Minibinder variants against a predicted pPIWI-associating nuclease domain

A tryptophan in a short helix near the C-terminus marks the binding site on this target, a predicted pPIWI-associating nuclease group 2 domain-containing protein from Gammaproteobacteria. The site also takes in a strand edge and the acidic loop leading into it. All structures and binding effects here are model predictions, and experiments might show something different.

Target sequence: MVIESLEDKIHDSVISTAVSAIPESLSLLAPHVFVDYSEVEEIECTAIDHEFIYVTATGTVHVDQEYGPKDDSCTISTSYPFSLEMKAHVANPDDFSVVGEELNVDTSSWYE

Starting binder, 80 residues: SPEPRLKRFLMEDYGMTEREFQAFLKQDFGPRDHIHFNGDSEEGEEAFRAFAESKNLEFVAYRDVVNGRTRLNISLRKPQ

Folding the sequences together gives this model.
């Protein structure tokens, strides 16, 4: 079976986490905020113990900030750095999951 | 003046707040940052074009058709 690259898995995890548990920093940007896609820039193994391999992914999330009514809206697309911590059991190292169901996004540039 | 014109357009037609507009002004426009309208807006195109010219940004506009509706897309980019 062809296995998705780790970058593809990280992208899918960023999107799914943004849907299920959107970070407050993103939700504060506009009346309606959606993550469109992400770009993984760095993957670092941060720890390995007897059970788990831990990685931290960093990169950029691309966000749609939507204004006005749904049928007559204006959307401004912006981007911000993200970080995501993931782990996989050593017995199944291709099965990474998001630690704490938590996506971190630095939106400070929006307010500067 | 192009900046007050764009502000008035976005605030009046789309409910953008003054704070949100000021944050928009500070964006570091990159190759993937762009504006989508859910529909066609000649006024929006003109307002953004004038704004881009005043900031020495490249202005690209195109239209596509989504679900039978013409949709305006705008990109603002720093010159190469």
């Amino acid at each position: 079976m062809v296995i998705e690259s780790l970058e593809d898995k990280i992208h899918d995890s960023v999107i799914s986490t943004a849907v299920s548990a959107i970070p407050e920093s993103l939700s504060l940007l506009a009346p309606h905020v959606f993550v469109d896609y992400s770009e993984v820039e760095e993957i670092e193994c941060t720890a390995i113990d007897h059970e788990f391999i831990y990685v931290t992914a960093t990169g950029t999330v691309h966000v749609d900030q939507e204004y006005g009514p749904k049928d007559d809206s204006c959307t401004i697309s912006t981007s911000y750095p993200f970080s995501l911590e993931m782990k996989a059991h050593v017995a199944n190292p291709d099965d990474f999951s998001v630690v704490g169901e938590e996506l971190n996004v630095d939106t400070s540039s929006w307010y500067e | 003046s192009p900046e007050p014109r764009l502000k008035r357009f976005l605030m009046e037609d789309y409910g953008m707040t003054e704070r949100e507009f000021q944050a928009f002004l500070k964006q570091d426009f990159g190759p993937r940052d762009h504006i989508h309208f859910n529909g066609d807006s000649e006024e929006g195109e003109e307002a953004f074009r004038a704004f881009a010219e005043s900031k020495n940004l490249e202005f690209v506009a195109y239209r596509d058709v989504v679900n039978g509706r013409t949709r305006l897309n705008i990109s603002l980019r720093k010159p190469q």

The binder's first strand pairs with the target's edge, with backbone hydrogen bonds from His34 and His36 to target Ser77 and Thr75. Binder Tyr14, Met16 and Glu20 gather around target Tyr67, while binder Ala23 and Gln27 meet the tryptophan, Trp110. Each candidate makes substitutions in the working design, the best binder so far, and is compared with it.

Gly39Arg, in the loop after the first strand, ranks better. Glycine has no lasting contact, whereas arginine lies against target Asp72 and forms a salt bridge, a natural match for an acidic loop. Binder Tyr14 and Asn38 also settle against Asp72, with Tyr14 gaining a hydrogen bond to it. Arg39 enters the working design.

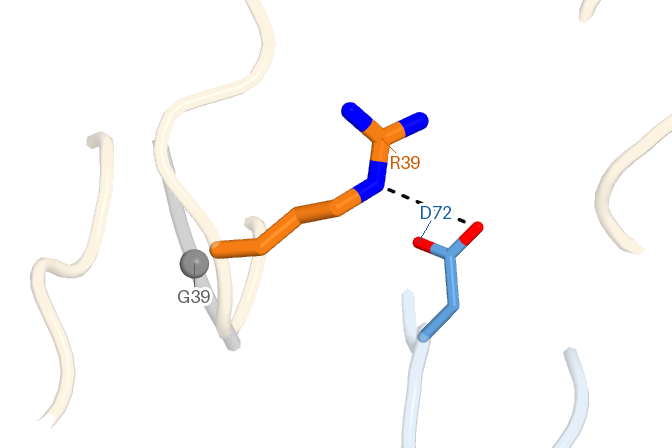
Gly39Arg beside target Asp72, with the old side chain in gray, the new one in orange and target residues in blue. The close-ups each come from a single predicted structure, whose polar contacts are dashed; some don't hold up in repeat predictions, and the text doesn't count them.

Arg19Leu/Asn38Gln is expected to reduce affinity and is dropped. In the second helix, leucine loses the arginine's contact with target Tyr111. In the loop, the longer glutamine keeps backbone pairing with target Ser73 but gives up the other hydrogen bonds to Lys70 and Ser73 and the contact with Asp72. Either substitution could be responsible.

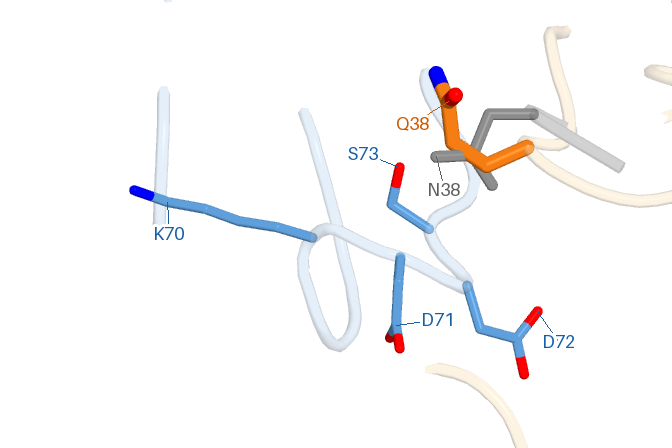
Asn38Gln with target Lys70, Asp71, Asp72 and Ser73.

Leu10Ala, in the first helix, ranks far worse. Leucine only grazes target Cys74, yet the variant cannot be placed reliably on the target. So small a contact hardly explains this, and the leucine may instead support the binder's own fold.

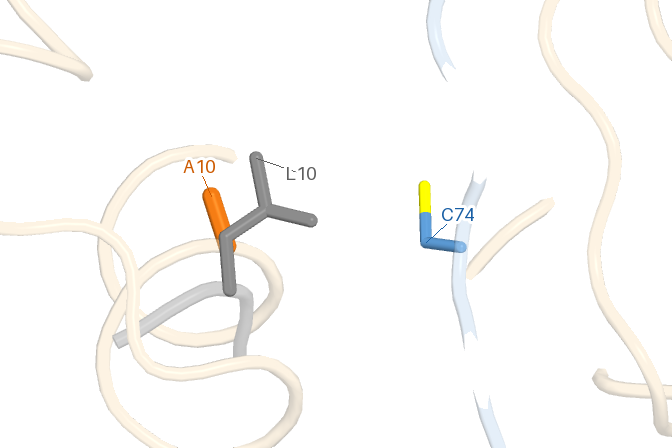
Leu10Ala near target Cys74.

Arg32Lys, in the loop before the first strand, leaves the ranking about level and is not adopted. Arginine here just brushes target Tyr37 and His62, and lysine brushes Tyr37. With the positive charge preserved, there is probably little to lose.

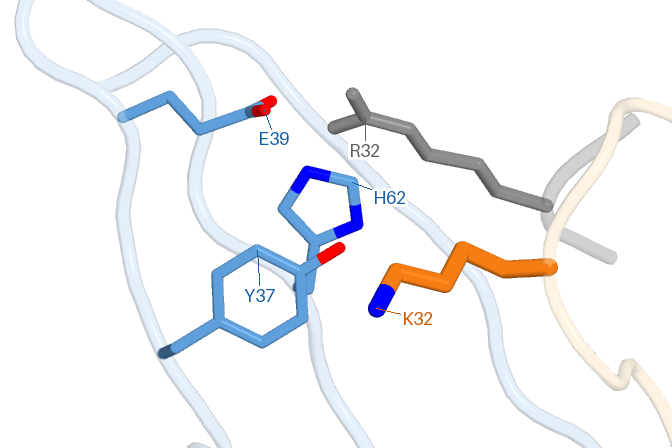
Arg32Lys with target Tyr37, Glu39 and His62.

The candidate Tyr14Val/Gln27Phe ranks worse. In the first helix, valine retains contact with target Tyr67 and Cys74 and the backbone bond to Gly68, but no longer reaches Asp72 or Ser73. Binder Asn38 also loses its hold on target Lys70 and Asp72. Phe27, just past the second helix, adds target Thr78 and Ser109 to the Trp110 contact, but the pair is a net loss.

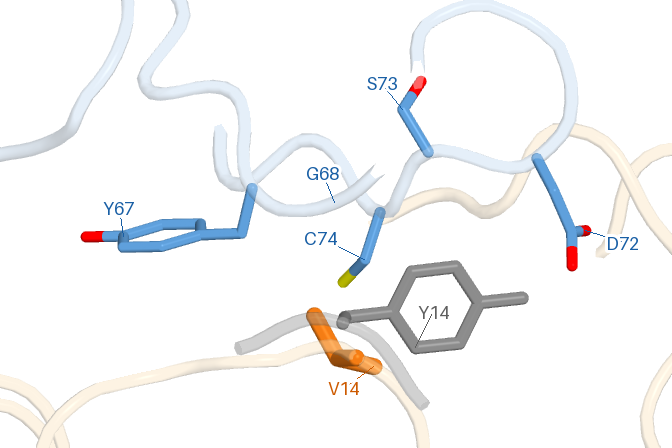
Tyr14Val among target Tyr67, Gly68, Asp72, Ser73 and Cys74.

Tyr14Asp is expected to reduce affinity sharply, and no dependable binding arrangement emerges. The tyrosine spans target Tyr67, Gly68, Asp72, Ser73 and Cys74. Aspartate is probably too short to fill that space and would bring negative charge toward Asp72.

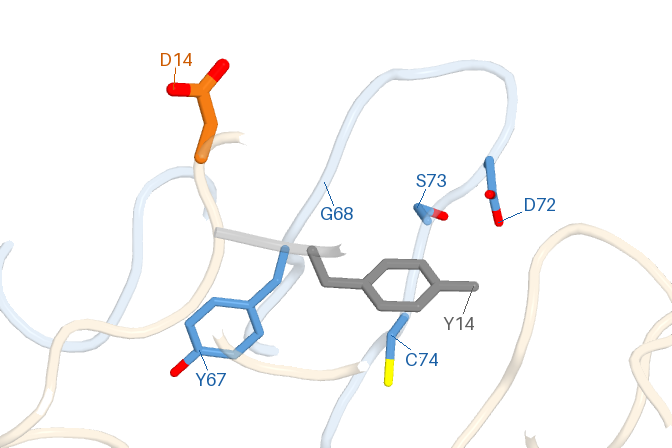
Tyr14Asp laid onto the working design's pose, with target Tyr67, Asp72 and Cys74.

With Arg39Tyr, the design ranks worse. Tyrosine still rests on target Asp72 but cannot form the salt bridge, and binder Tyr14 loses its contact and hydrogen bond there. Binder Arg69 picks up a salt bridge to Asp72, apparently without making up the difference. Arg39 stays.

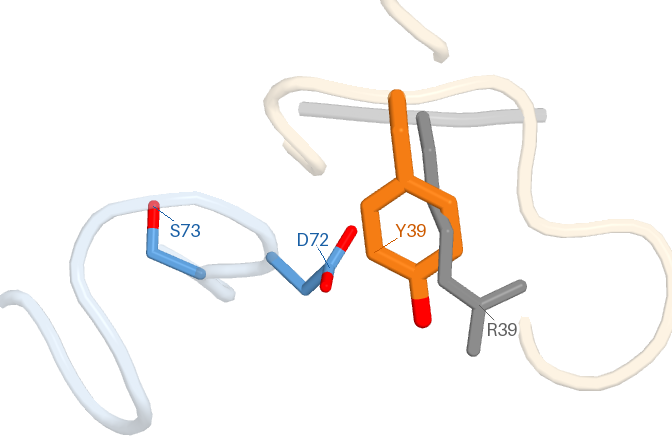
Arg39Tyr beside target Asp72 and Ser73.

Arg69Tyr, in the third strand, ranks about the same. The arginine's hydrogen bond to the backbone of target Asp71 disappears, and tyrosine finds no stable partner, which suggests that this bond contributes little. The working design keeps arginine.

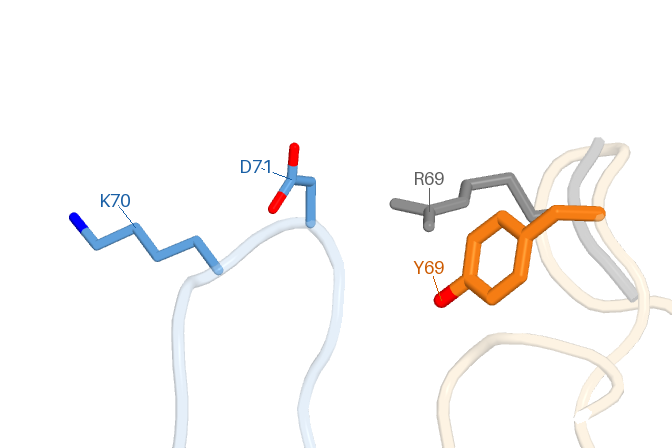
Arg69Tyr near target Lys70 and Asp71.

Little change in affinity is predicted for His36Thr/Asn38Asp, which is set aside. Threonine preserves the strand's backbone pairing with target Thr75. Aspartate keeps the contact with target Asp72 and backbone pairing with Ser73, but loses the asparagine's other hydrogen bonds. Those bonds may be dispensable, or threonine may offset their loss.

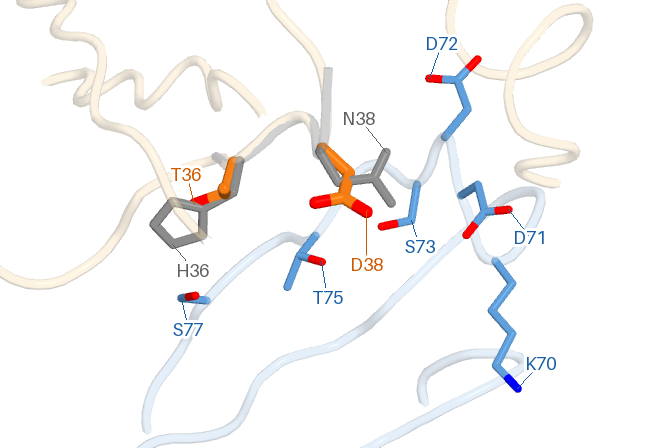
His36Thr/Asn38Asp with target Lys70, Asp72, Ser73 and Thr75.

Tyr14Gln/Ala23Tyr ranks far worse. It removes the ring lying between target Tyr67 and the acidic loop, and puts a bulky side chain where the second helix meets target Trp110. The modelled complex is too uncertain to show new contacts, and the effects cannot be separated.

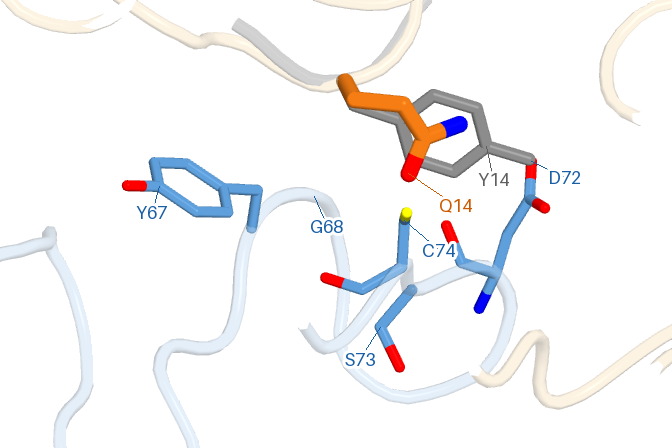
Tyr14Gln with target Tyr67, Asp72 and Cys74.

For Tyr14Phe, a large reduction in affinity is expected, with no trustworthy placement on the target. Phenylalanine lacks only the hydroxyl, which points to the hydrogen bond with target Asp72. That is probably not the whole explanation, since Tyr14Val/Gln27Phe also lacks the bond and suffers less.

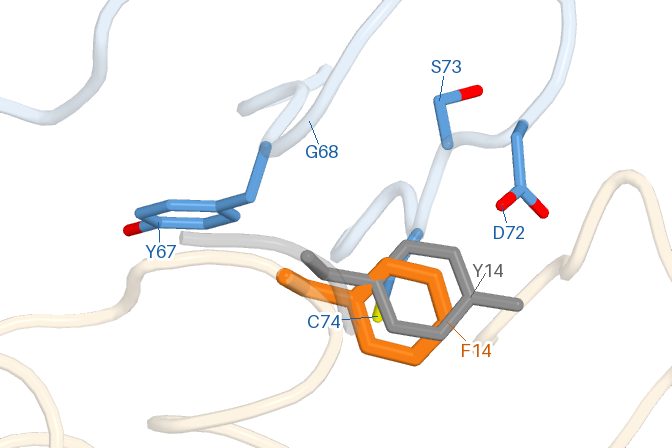
Tyr14Phe among target Tyr67, Gly68, Asp72, Ser73 and Cys74.

Ala23Phe/His36Thr is expected to enhance affinity, and both substitutions are carried forward. Where alanine meets only target Trp110, phenylalanine also reaches Tyr111, which binder Arg19 releases. Thr36 keeps the backbone bond to target Thr75. Added aromatic packing is a plausible cause, as is threonine's preference for strands, but neither substitution is tested alone.

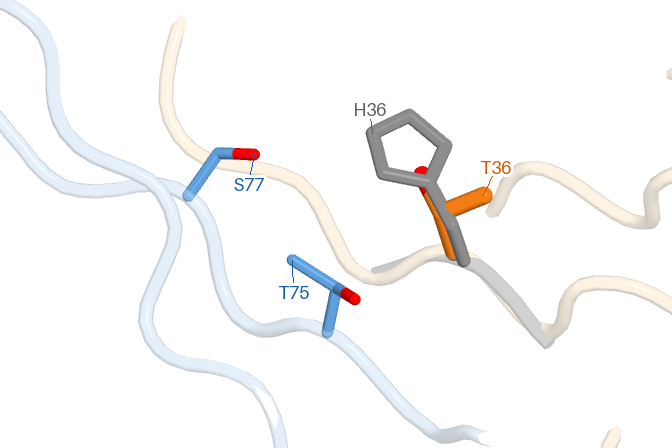
His36Thr opposite target Thr75 and Ser77.

Glu20Phe/Phe37Met ranks worse. In the second helix, Phe20 extends from target Tyr67 to Leu29, Ala30 and Pro31, while Met37 in the first strand still touches target Cys74. However, binder Tyr14 and Asn38 lose hydrogen bonds to the acidic loop, so the added nonpolar contact may come at the price of a poorer fit there.

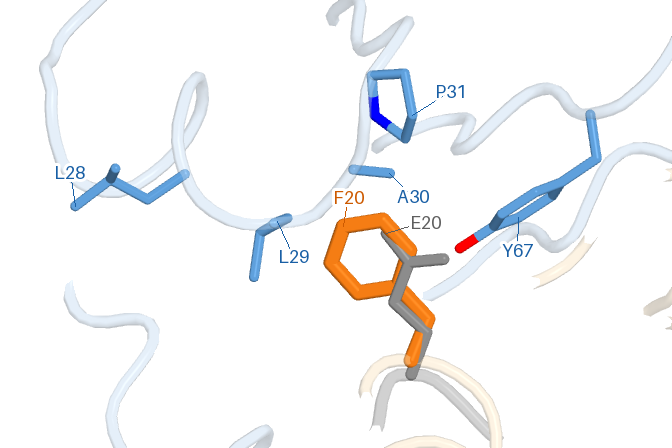
Glu20Phe with target Leu29, Ala30, Pro31 and Tyr67.

Ile35Ser, in the first strand, is expected to reduce affinity greatly and leaves the binder's position unresolved. Isoleucine makes only glancing contact with target Cys74 and Thr75, too little to account for this. A small polar residue may weaken the binder's core or the strand that pairs with the target.

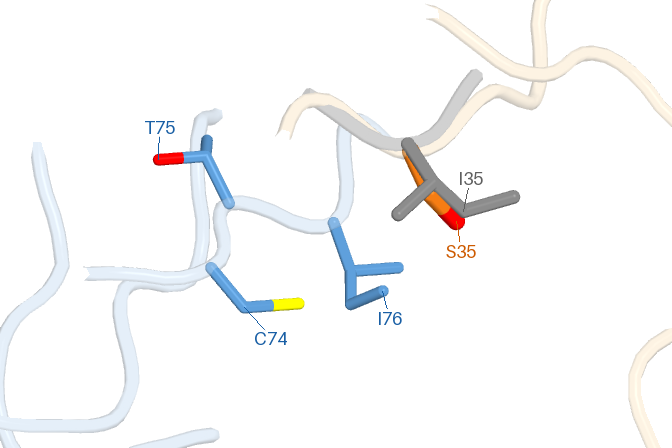
Ile35Ser near target Cys74, Thr75 and Ile76.

Gln27Leu makes no clear difference to the ranking and is not kept. Both side chains lean from the loop onto target Trp110, suggesting that this contact does not need the amide.

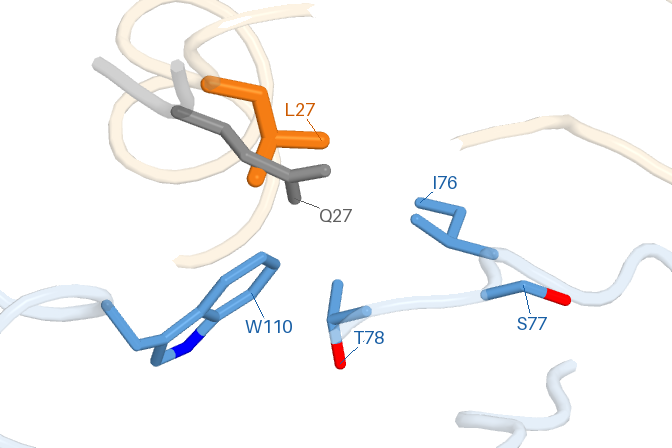
Gln27Leu with target Ile76, Ser77, Thr78 and Trp110.

Reduced affinity is expected from Arg32Glu/Thr36Asn. In the current working design, Arg32 forms a salt bridge with target Glu39 and rests on His62. Glutamate instead hydrogen-bonds to target Tyr37 and puts like charge near Glu39. Asn36 keeps the backbone pairing, while binder Phe23 loses target Tyr111. Repulsion is a likely contributor, though asparagine also suits strands less well than threonine.

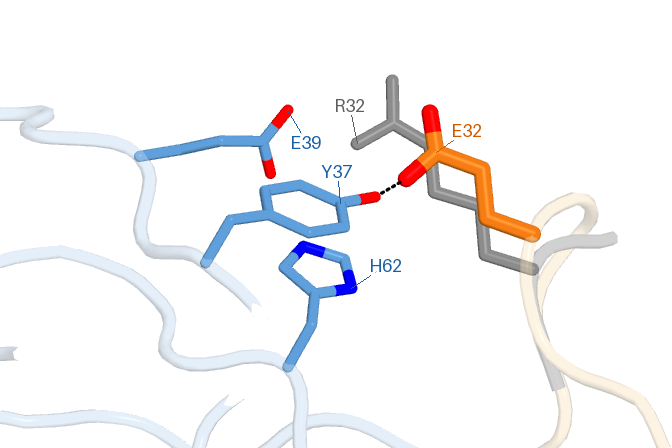
Arg32Glu with target Tyr37, Glu39 and His62.

Asp33Tyr, just before the first strand, ranks about level and is left out. Faint contacts with target Ser77, Thr78 and Ser79 give way to packing against Ile76. Binder Gln27 gains a hydrogen bond to the backbone of target Trp110, while binder His34 loses packing against target Ser77, so the changes may cancel.

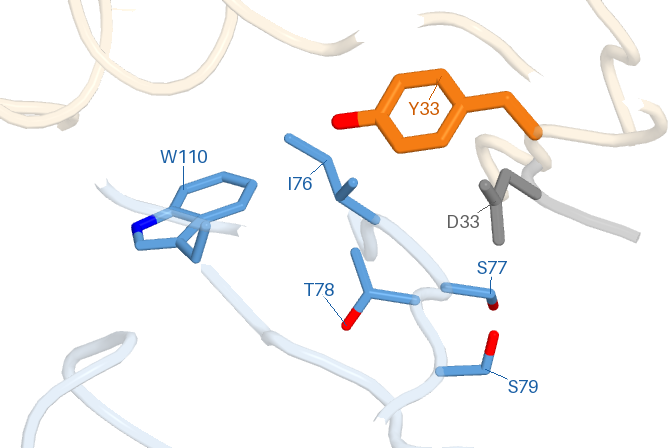
Asp33Tyr with target Ile76 through Ser79 and Trp110.

Glu20Gln ranks better and joins the working design. Glutamate only lies against target Tyr67. Glutamine keeps that contact, adds target Leu29 and Trp110, and hydrogen-bonds to the backbone of Leu28 and Leu29. Unlike a carboxylate, its amide can donate to backbone carbonyls, which probably explains the gain. Nearby, binder Arg19 engages target Trp110 as binder Gln27 leaves it, and binder Phe23 trades target Tyr111 for Leu29.

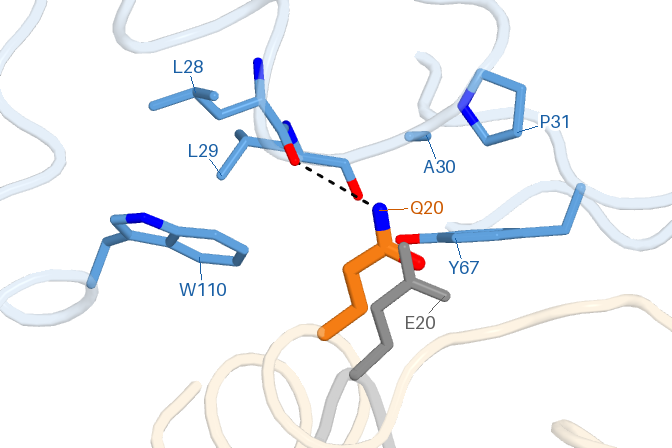
Glu20Gln with target Leu28, Leu29, Tyr67 and Trp110.

The best design overall carries Glu20Gln/Ala23Phe/His36Thr/Gly39Arg. It ranks far better than the start, and its interface is predicted with confidence.

Final sequence: SPEPRLKRFLMEDYGMTERQFQFFLKQDFGPRDHITFNRDSEEGEEAFRAFAESKNLEFVAYRDVVNGRTRLNISLRKPQ

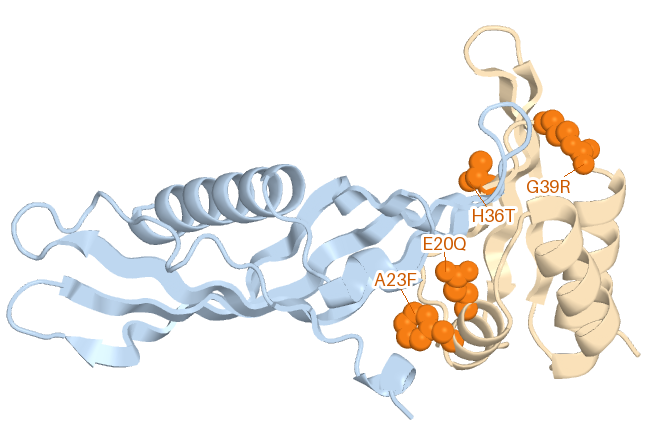
The whole final complex, with the target pale blue, the binder pale orange and side chains that differ from the start as orange spheres.

The predictions favor a binder that pairs its backbone with target Ser73, Thr75 and Ser77 through positions 38, 36 and 34. At the acidic loop, they favor tyrosine at binder position 14 and a positive arginine at 39, both engaging target Asp72, with asparagine at 38 alongside. Toward target Leu29 and Trp110, they favor a neutral hydrogen-bond donor at 20 and phenylalanine at 23, the latter assessed only together with Thr36. A positive side chain at 32 appears to suit target Glu39, while binder positions 27, 33 and 69 tolerate the single substitutions tried.

The changes to avoid, by the same predictions, are replacing binder Tyr14, even with phenylalanine, shrinking Leu10 or Ile35 despite their sparse contacts, and giving up the charge at 39. An acid at 32, a bulky ring at 20 and a longer amide at 38 also look unfavorable, though each is seen only with a second substitution.